# Substitutions in a nanobody directed at an LTD domain-containing protein

The target is an LTD domain-containing protein from Adineta steineri, possibly a single domain of it: MNLLESEDLGPVCIDECLPDGKYSQLANTSAIQDVDLTGWRLLRSVNNAPEISFAMPSNFKLDNRKSVKIYACDEDSERLPCDLVSSNISTWDVGHTIITRLLNDNDEEKAVHIQMIAK

The starting nanobody, numbered sequentially along its chain, is: QVQLVETGGGLVQPGGSLKLSCAASGSPVNRLILGWYRQAPGKQRELVATMLLKGRTDSEDSVKGRFTISRDNAKNTVYLQMNSLKPEDTAVYYCNAISVYGPVTEYWGQGTQVTVSS

Predicted complex (target, then binder):
């Protein structure tokens, strides 16, 4: 069983959640609007454990049609200069139930990404 | 708080059919990730079927084509239609829900026994 679903309430979606736990990815799907992600948070629950979270840095804007990877803090990771690294998340984790939520700076849910993987 | 109550279990002959119901309260079922799990004696609980928020479904290979998960948003109820039942389907069946419109939280029903025997 392998099932994937996303839901977005704006142009920013959770684009890629690789099962290896190295990064989460956001994408701005608007052709014309840049989105200010200052104060937004990305939250992940794996196998229904308490959510781990990453807060977007100050003054971070995701330009139209662009994406950003948010890496766990991993010394062996290869990342691009435009990518982000969490200071407090050692892995985004892996498992059979992976739920990632994106909240804006008012704690309003703007996206959810759901992955169910058979054992 | 979401609460889940299963009904519809019982004794059925091989080849028979059974429909399980799971009445939900505390959240609309279309705002929950829905699942049916089963646990046979001496075995680990296993996912049988799941339904995501937009109604996409999948089922475990051993029940594919025989079991169908569905929901009725008006009755706030989740179903498992079980056809062509086999003795190896004997288990306690659990309704499961995961809320994602707030902190991610998992909820379980108390379970209903299904016994497939001559």
């Amino acid at each position: 069983m392998n099932l994937l679903e996303s839901e977005d309430l704006g142009p920013v979606c959770i684009d890629e959640c690789l099962p290896d736990g190295k990064y989460s990815q956001l994408a701005n799907t608007s052709a014309i609007q840049d989105v200010d992600l200052t104060g937004w948070r990305l939250l992940r629950s794996v196998n229904n454990a308490p959510e781990i979270s990453f807060a977007m840095p100050s003054n971070f804007k995701l330009d139209n049609r662009k994406s950003v990877k948010i890496y766990a803090c991993d010394e062996d990771s290869e990342r691009l200069p435009c990518d982000l690294v969490s200071s407090n998340i050692s892995t985004w984790d892996v498992g059979h139930t992976i739920i990632t939520r994106l909240l804006n700076d008012n704690d309003e849910e703007k996206a959810v990404h759901i992955q169910m993987i058979a054992k | 708080q979401v609460q889940l109550v299963e009904t519809g279990g019982g004794l059925v002959q091989p080849g028979g059919s059974l429909k399980l119901s799971c009445a939900a309260s505390g959240s609309p079922v279309n705002r929950l990730i829905l699942g049916w799990y089963r646990q046979a004696p001496g075995k680990q609980r296993e996912l049988v079927a799941t339904m995501l928020l937009k109604g996409r479904t999948d089922s475990e290979d051993s029940v594919k084509g025989r079991f169908t998960i569905s929901r009725d948003n008006a009755k706030n109820t989740v179903y498992l239609q079980m056809n062509s039942l086999k003795p190896e389907d004997t288990a306690v069946y659990y309704c499961n829900a995961i809320s994602v419109y707030g902190p991610v939280t998992e909820y379980w029903g108390q379970g209903t026994q299904v016994t497939v025997s001559s």

Every structure described here, and every judgment about binding, is computed rather than measured.

Step 1. Substituting D to E at position 58 and V to I at position 104 gives a predicted loss. In the parent sequence, D58 in CDR2 lies against the target's M1 and L3 and hydrogen bonds to the backbone of its N2, while V104 in CDR3 rests on the target's S45, E51 and I99. Each substitution adds one carbon, yet the variant cannot be placed reliably on the target. Either site could be sensitive to size.

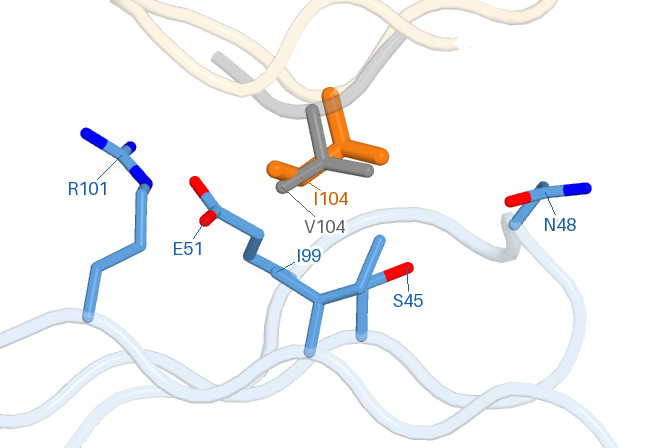
V to I at position 104, with the old side chain in gray, the new one in orange, and target residues S45, N48, E51, I99 and R101 in blue. Throughout, dashed lines are the polar contacts of just the one model drawn; the description keeps to bonds found in a majority of the models.

Step 2. With L to P at position 52, predicted affinity falls sharply. L52, in CDR2, sits among the target's L3, E5 and I114, and with proline the binding geometry becomes uncertain. Proline has less reach than leucine and constrains the backbone, so it probably fills this largely nonpolar site poorly and may also distort the loop.

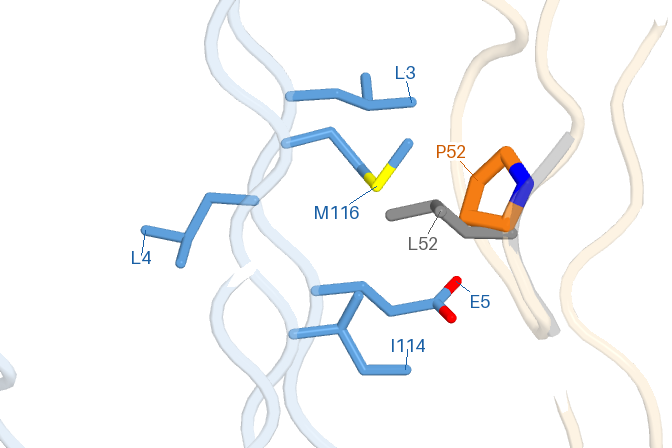
L to P at position 52, overlaid on the parent's pose, with target residues L3, L4, E5, I114 and M116.

Step 3. On its own, D to E at position 58 ranks lower than the parent sequence. E58 still touches the target's M1 and L3, but the hydrogen bond to the N2 backbone is gone, and the binder's L47 and T50 both lose contact with M1. The charge is the same, so the extra length probably unsettles the fit around the start of the target chain. This substitution may account for some of the loss in step 1.

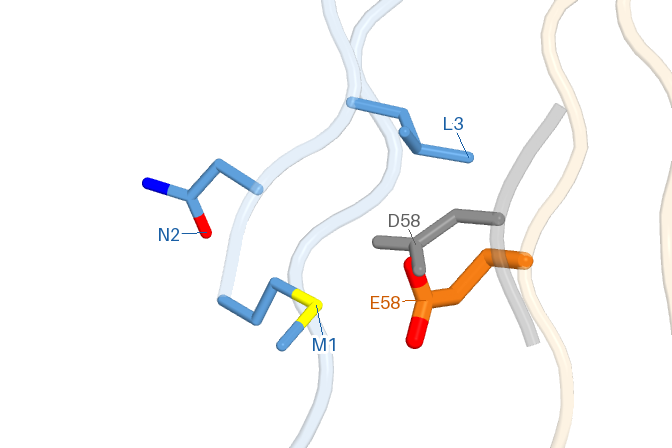
D to E at position 58, with target residues M1, N2 and L3.

Step 4. The combination of I to T at position 33 and E to D at position 106 is computed to be unfavorable. The parent's I33, in CDR1, makes hydrophobic contact with the target's I99 and I114, and E106, in CDR3, hydrogen bonds to the target's N48. The variant has no dependable binding mode. Threonine brings a hydroxyl to a nonpolar patch and aspartate shortens the reach toward N48, and either could be responsible.

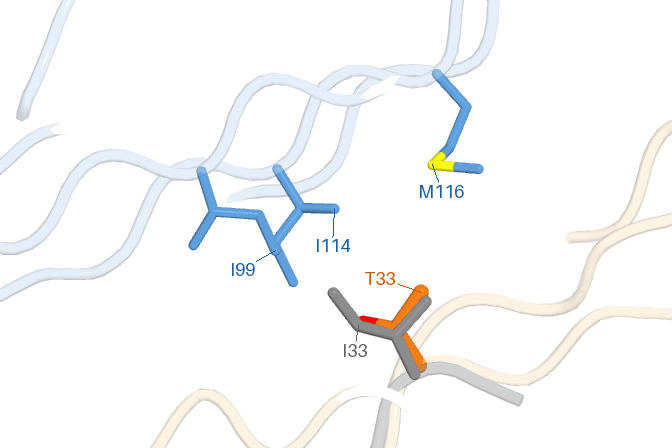
I to T at position 33, with target residues I99, I114 and M116.

Step 5. Three substitutions, L to K at position 52, D to I at position 58 and V to N at position 104, produce a large predicted loss. The model no longer settles on an arrangement of the two proteins. Lysine puts a charge near the target's L3 and I114, isoleucine cannot make aspartate's side-chain hydrogen bonds, and asparagine offers a polar amide to the target's I99. Their separate costs are unknown.

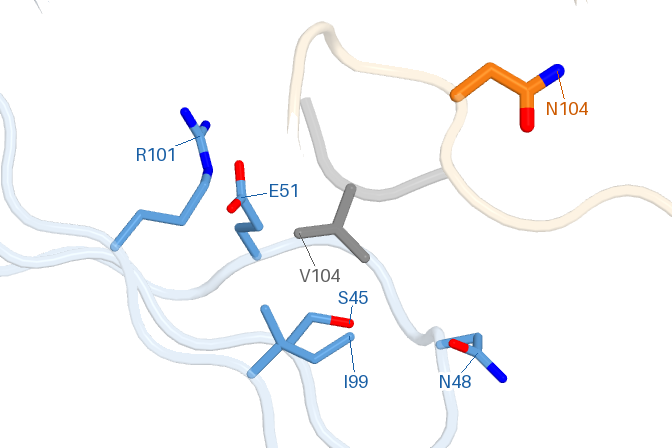
V to N at position 104, overlaid on the parent's pose, with target residues S45, N48, E51, I99 and R101.

Step 6. For L to F at position 52, the predicted effect is strongly negative. Leucine's fit against the target's L3, E5 and I114 gives way to an ill-defined complex. Since phenylalanine is also hydrophobic, nonpolar character is evidently not enough, and the site probably suits a compact, branched side chain better than a broad ring.

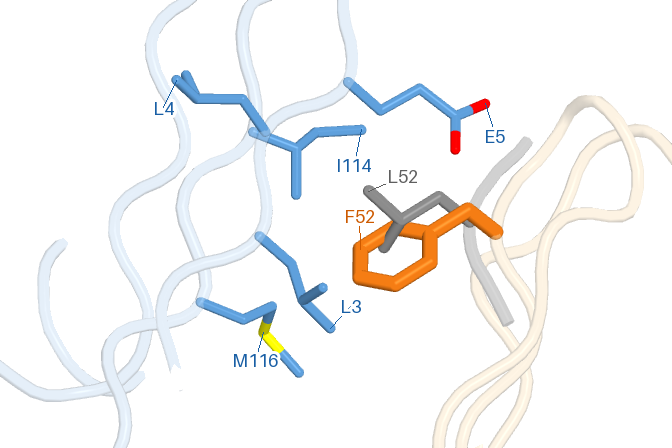
L to F at position 52, with target residues L3, L4, E5, I114 and M116.

Step 7. With Y to D at position 101, predicted affinity rises. In CDR3, Y101 hydrogen bonds to the target's E7, whereas D101 gives up that bond and lies near the like charge of the target's E109. These local changes do not explain the gain. However, the binder's R31 in CDR1 now forms a salt bridge with E7, suggesting that removing the tyrosine lets a charged partner reach this glutamate. The D101 variant becomes the parent sequence.

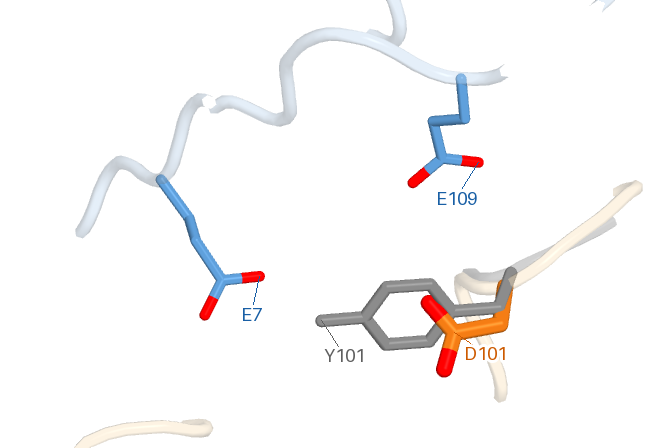
Y to D at position 101, with target residues E7 and E109.

Step 8. A variant with D to S at position 58 and D to E at position 101 ranks lower. S58 keeps the contacts with the target's M1 and L3, and E101 only grazes the target's E109. The binder's K54 gains contact with E7, but its T50 loses M1, as in step 3. Looser packing around M1 may contribute, although neither substitution can be singled out.

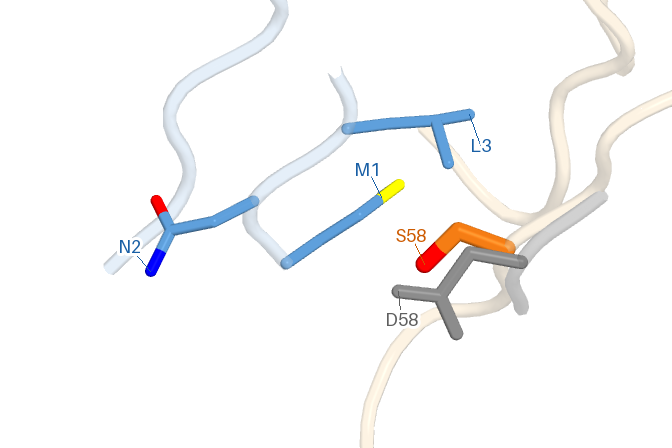
D to S at position 58, with target residues M1, N2 and L3.

Step 9. Changing L to N at position 52 is computed to be highly unfavorable. In the current parent, L52 reaches the target's M116 as well as L3, E5 and I114, but the asparagine variant cannot be positioned with any certainty. Asparagine is roughly similar in shape to leucine, so the likely problem is burying a polar amide among hydrophobic neighbors.

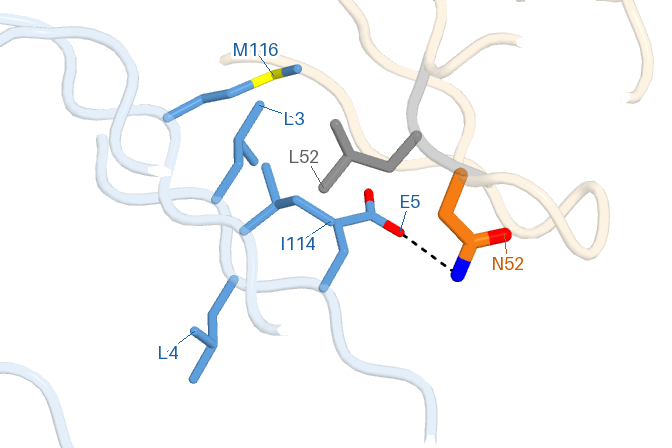
L to N at position 52, with target residues L3, L4, E5, I114 and M116.

Step 10. Together, R to K at position 31 and L to V at position 52 bring a large predicted loss. Both look conservative, yet the modelled interface becomes unreliable. Lysine may not reproduce the salt bridge from R31 to the target's E7, and valine, one carbon shorter than leucine, may leave a gap beside the target's L3 and I114. Earlier steps cast suspicion on position 52 without clearing position 31.

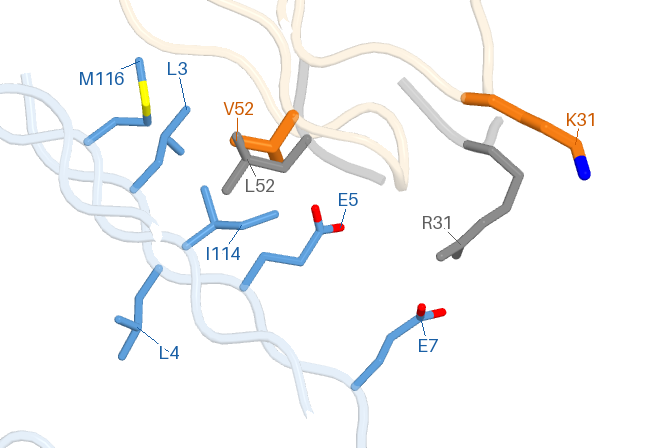
L to V at position 52 and R to K at position 31, with target residues L3, L4, E5, E7, I114 and M116.

Step 11. With L to R at position 52, the design ranks far lower. Arginine could in principle pair with the target's E5, but no convincing complex emerges. Leucine's other partners on the target, L3, I114 and M116, are all nonpolar and probably accommodate a long, charged side chain badly.

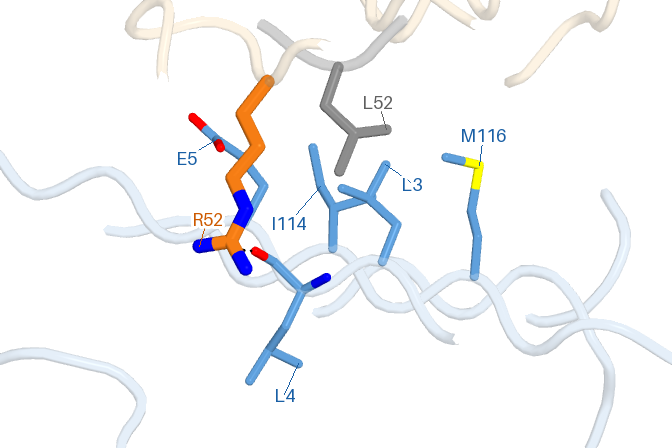
L to R at position 52, with target residues L3, L4, E5, I114 and M116.

Step 12. Predicted affinity falls steeply with L to E at position 52 and L to Y at position 53. The parent's L53 touches the target's I114 and hydrogen bonds through its backbone to the target's E5. The variant's placement is too doubtful to assign contacts. Glutamate would bring a negative charge into the hydrophobic site and close to E5, which could suffice for the loss, so little can be concluded about tyrosine at 53.

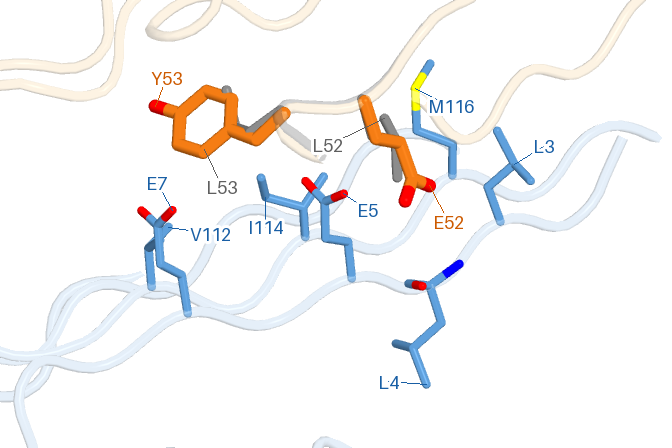
L to E at position 52 and L to Y at position 53, overlaid on the parent's pose, with target residues L3, L4, E5, E7, V112, I114 and M116.

Step 13. Substituting R to S at position 56, T to K at position 57 and E to Q at position 106 gives a predicted gain. In CDR2, R56 hydrogen bonds to the backbone of the target's L4, whereas S56 lies against the target's E5 and bonds to it through both backbone and side chain. The binder's G55 adds a backbone bond to E5, and its L52 gains contact with L4. K57, like the threonine before it, only brushes the target's L3, and Q106 keeps the hydrogen bond to the target's N48. The small serine plausibly lets the loop close around E5, but its contribution is not isolated. All three substitutions enter the parent sequence.

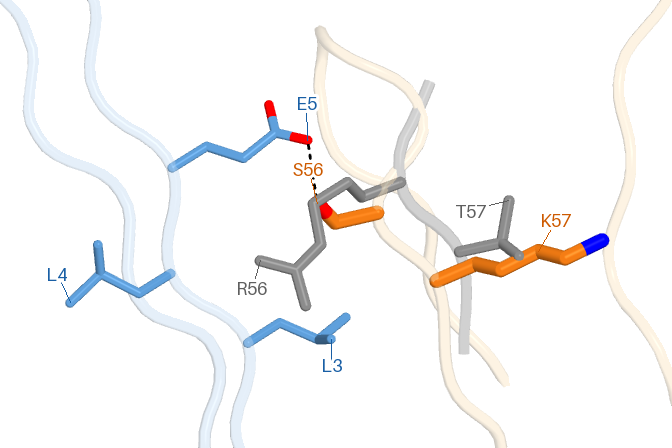
R to S at position 56 and T to K at position 57, with target residues L3, L4 and E5.

Step 14. The predicted effect of L to R at position 53, S to E at position 59 and G to Y at position 102 is strongly negative. R53 keeps leucine's contacts and adds salt bridges to the target's E5 and E7, while position 59 stays at the fringe of the target's M1. In CDR3, Y102 meets the target's L43 and E51 but lacks the backbone hydrogen bonds that G102 makes to the target's R101 and E109. The binder's V100 gains a backbone bond to R101 and loses the target's V112. Replacing the flexible glycine may rearrange CDR3, though the cause is not isolated. New salt bridges clearly do not guarantee a higher rank.

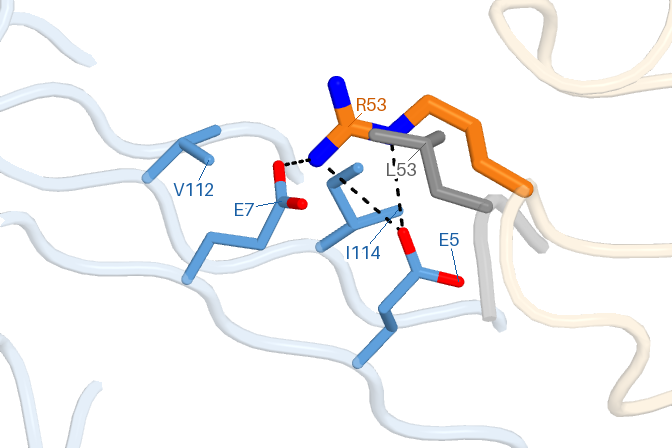
L to R at position 53, with target residues E5, E7, V112 and I114.

Step 15. With L to F at position 53 and Q to W at position 106, the design ranks higher. F53 preserves the backbone bond to the target's E5 and the contact with I114, and its ring extends to E7. Where Q106 hydrogen bonds to the target's N48, W106 bonds to the backbone of the target's N47 and lies across N47, N48 and T97. Both aromatic side chains cover more of the target while retaining a hydrogen bond, a likely source of the predicted gain. Both are carried into the parent sequence.

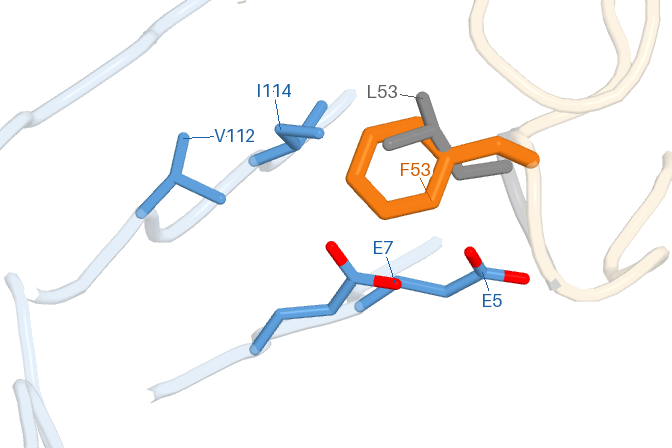
L to F at position 53, with target residues E5, E7, V112 and I114.

Step 16. A predicted loss follows from V to L at position 29, V to S at position 104 and W to Q at position 106. Position 29, in CDR1, makes no lasting contact with either side chain. S104 only skims the target's S45, N48 and I99, in place of valine's firmer seat on S45, E51 and I99, and Q106 retains just N48. The binder's V100 also shifts from the target's I99 and V112 to I114. Despite new contacts elsewhere, such as the binder's E60 with the target's M1, the two smaller polar residues probably leave CDR3 less well supported.

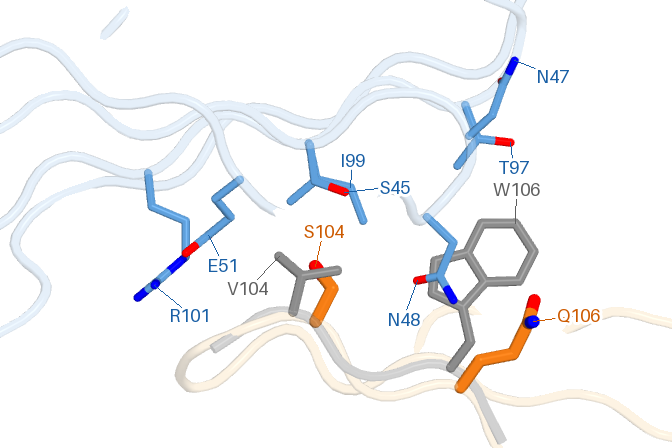
V to S at position 104 and W to Q at position 106, with target residues S45, N47, N48, E51, T97, I99 and R101.

Step 17. Predicted affinity falls with F to L at position 53, S to R at position 56 and W to E at position 106, which restore three starting residues. L53 no longer reaches the target's E7. R56 returns to the backbone of the target's L4, and the bonds from the binder's positions 55 and 56 to E5 disappear. E106 engages only the target's N48. The result supports F53, S56 and W106 as a group.

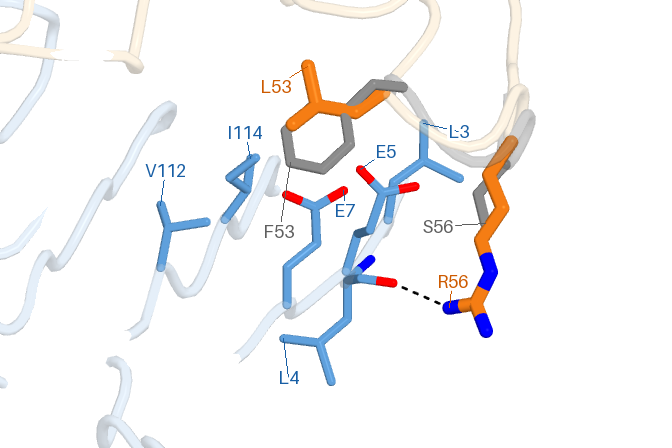
F to L at position 53 and S to R at position 56, with target residues L3, L4, E5, E7, V112 and I114.

Step 18. Made alone, W to E at position 106 is computed to be unfavorable. Glutamate touches and hydrogen bonds to the target's N48, but gives up tryptophan's bond to the N47 backbone and its contacts with N47 and T97. This isolates a preference for tryptophan over glutamate, probably because the broad indole ring covers more of this surface.

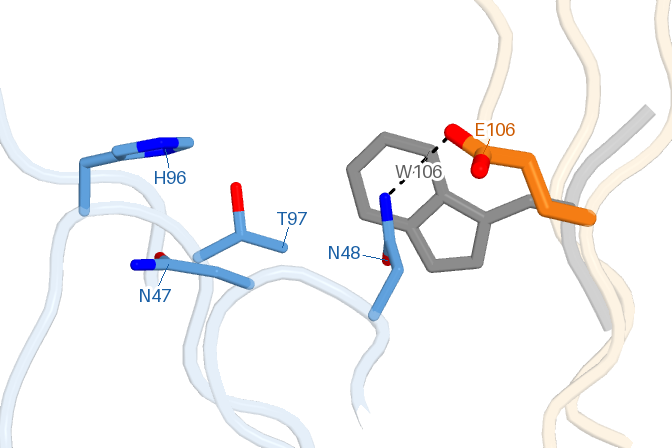
W to E at position 106, with target residues N47, N48, H96 and T97.

The best design overall is the one from step 15, which ranks far higher than the start and has a confidently modelled interface. It carries L to F at position 53, R to S at position 56, T to K at position 57, Y to D at position 101 and E to W at position 106.

Its sequence is: QVQLVETGGGLVQPGGSLKLSCAASGSPVNRLILGWYRQAPGKQRELVATMLFKGSKDSEDSVKGRFTISRDNAKNTVYLQMNSLKPEDTAVYYCNAISVDGPVTWYWGQGTQVTVSS

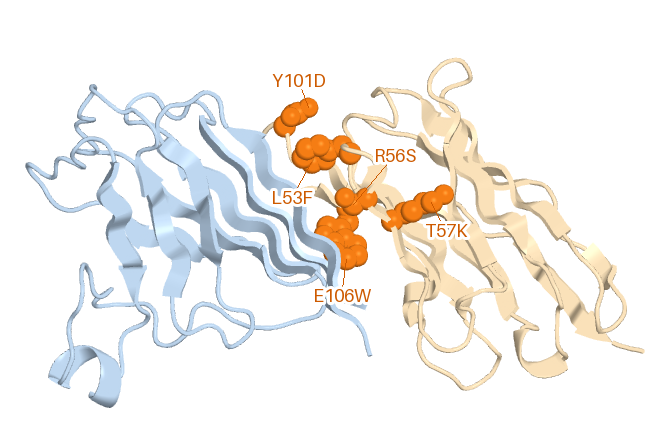
The whole final complex, with the target in pale blue, the binder in pale orange and the side chains that differ from the start as orange spheres.

Against this target, the predictions favor a closely fitted hydrophobic center. Leucine at binder position 52, against the target's L3 and I114, is the clearest requirement, since every variant that replaces it ranks far lower. The binder's I33, V100 and V104 extend the nonpolar contact over the target's I99, V112 and I114, although none is tested alone. Beside the target's M1 and L3, the short aspartate at position 58 is preferred to glutamate.

Around this center, the predictions favor a CDR2 whose backbone, from positions 53 to 56, hydrogen bonds to the target's E5, with an aromatic F53 and a small polar S56 supported as part of a group. In CDR3, they favor tryptophan at 106 over the target's N47, N48 and T97, and aspartate over tyrosine at 101, apparently because the binder's R31 can then pair with the target's E7. On this computed evidence, a design should avoid changing the shape or polarity of position 52 or lengthening position 58. More tentatively, it should avoid polar residues at 33 and 104, and bulk at 102, where glycine bonds through its backbone to the target's R101.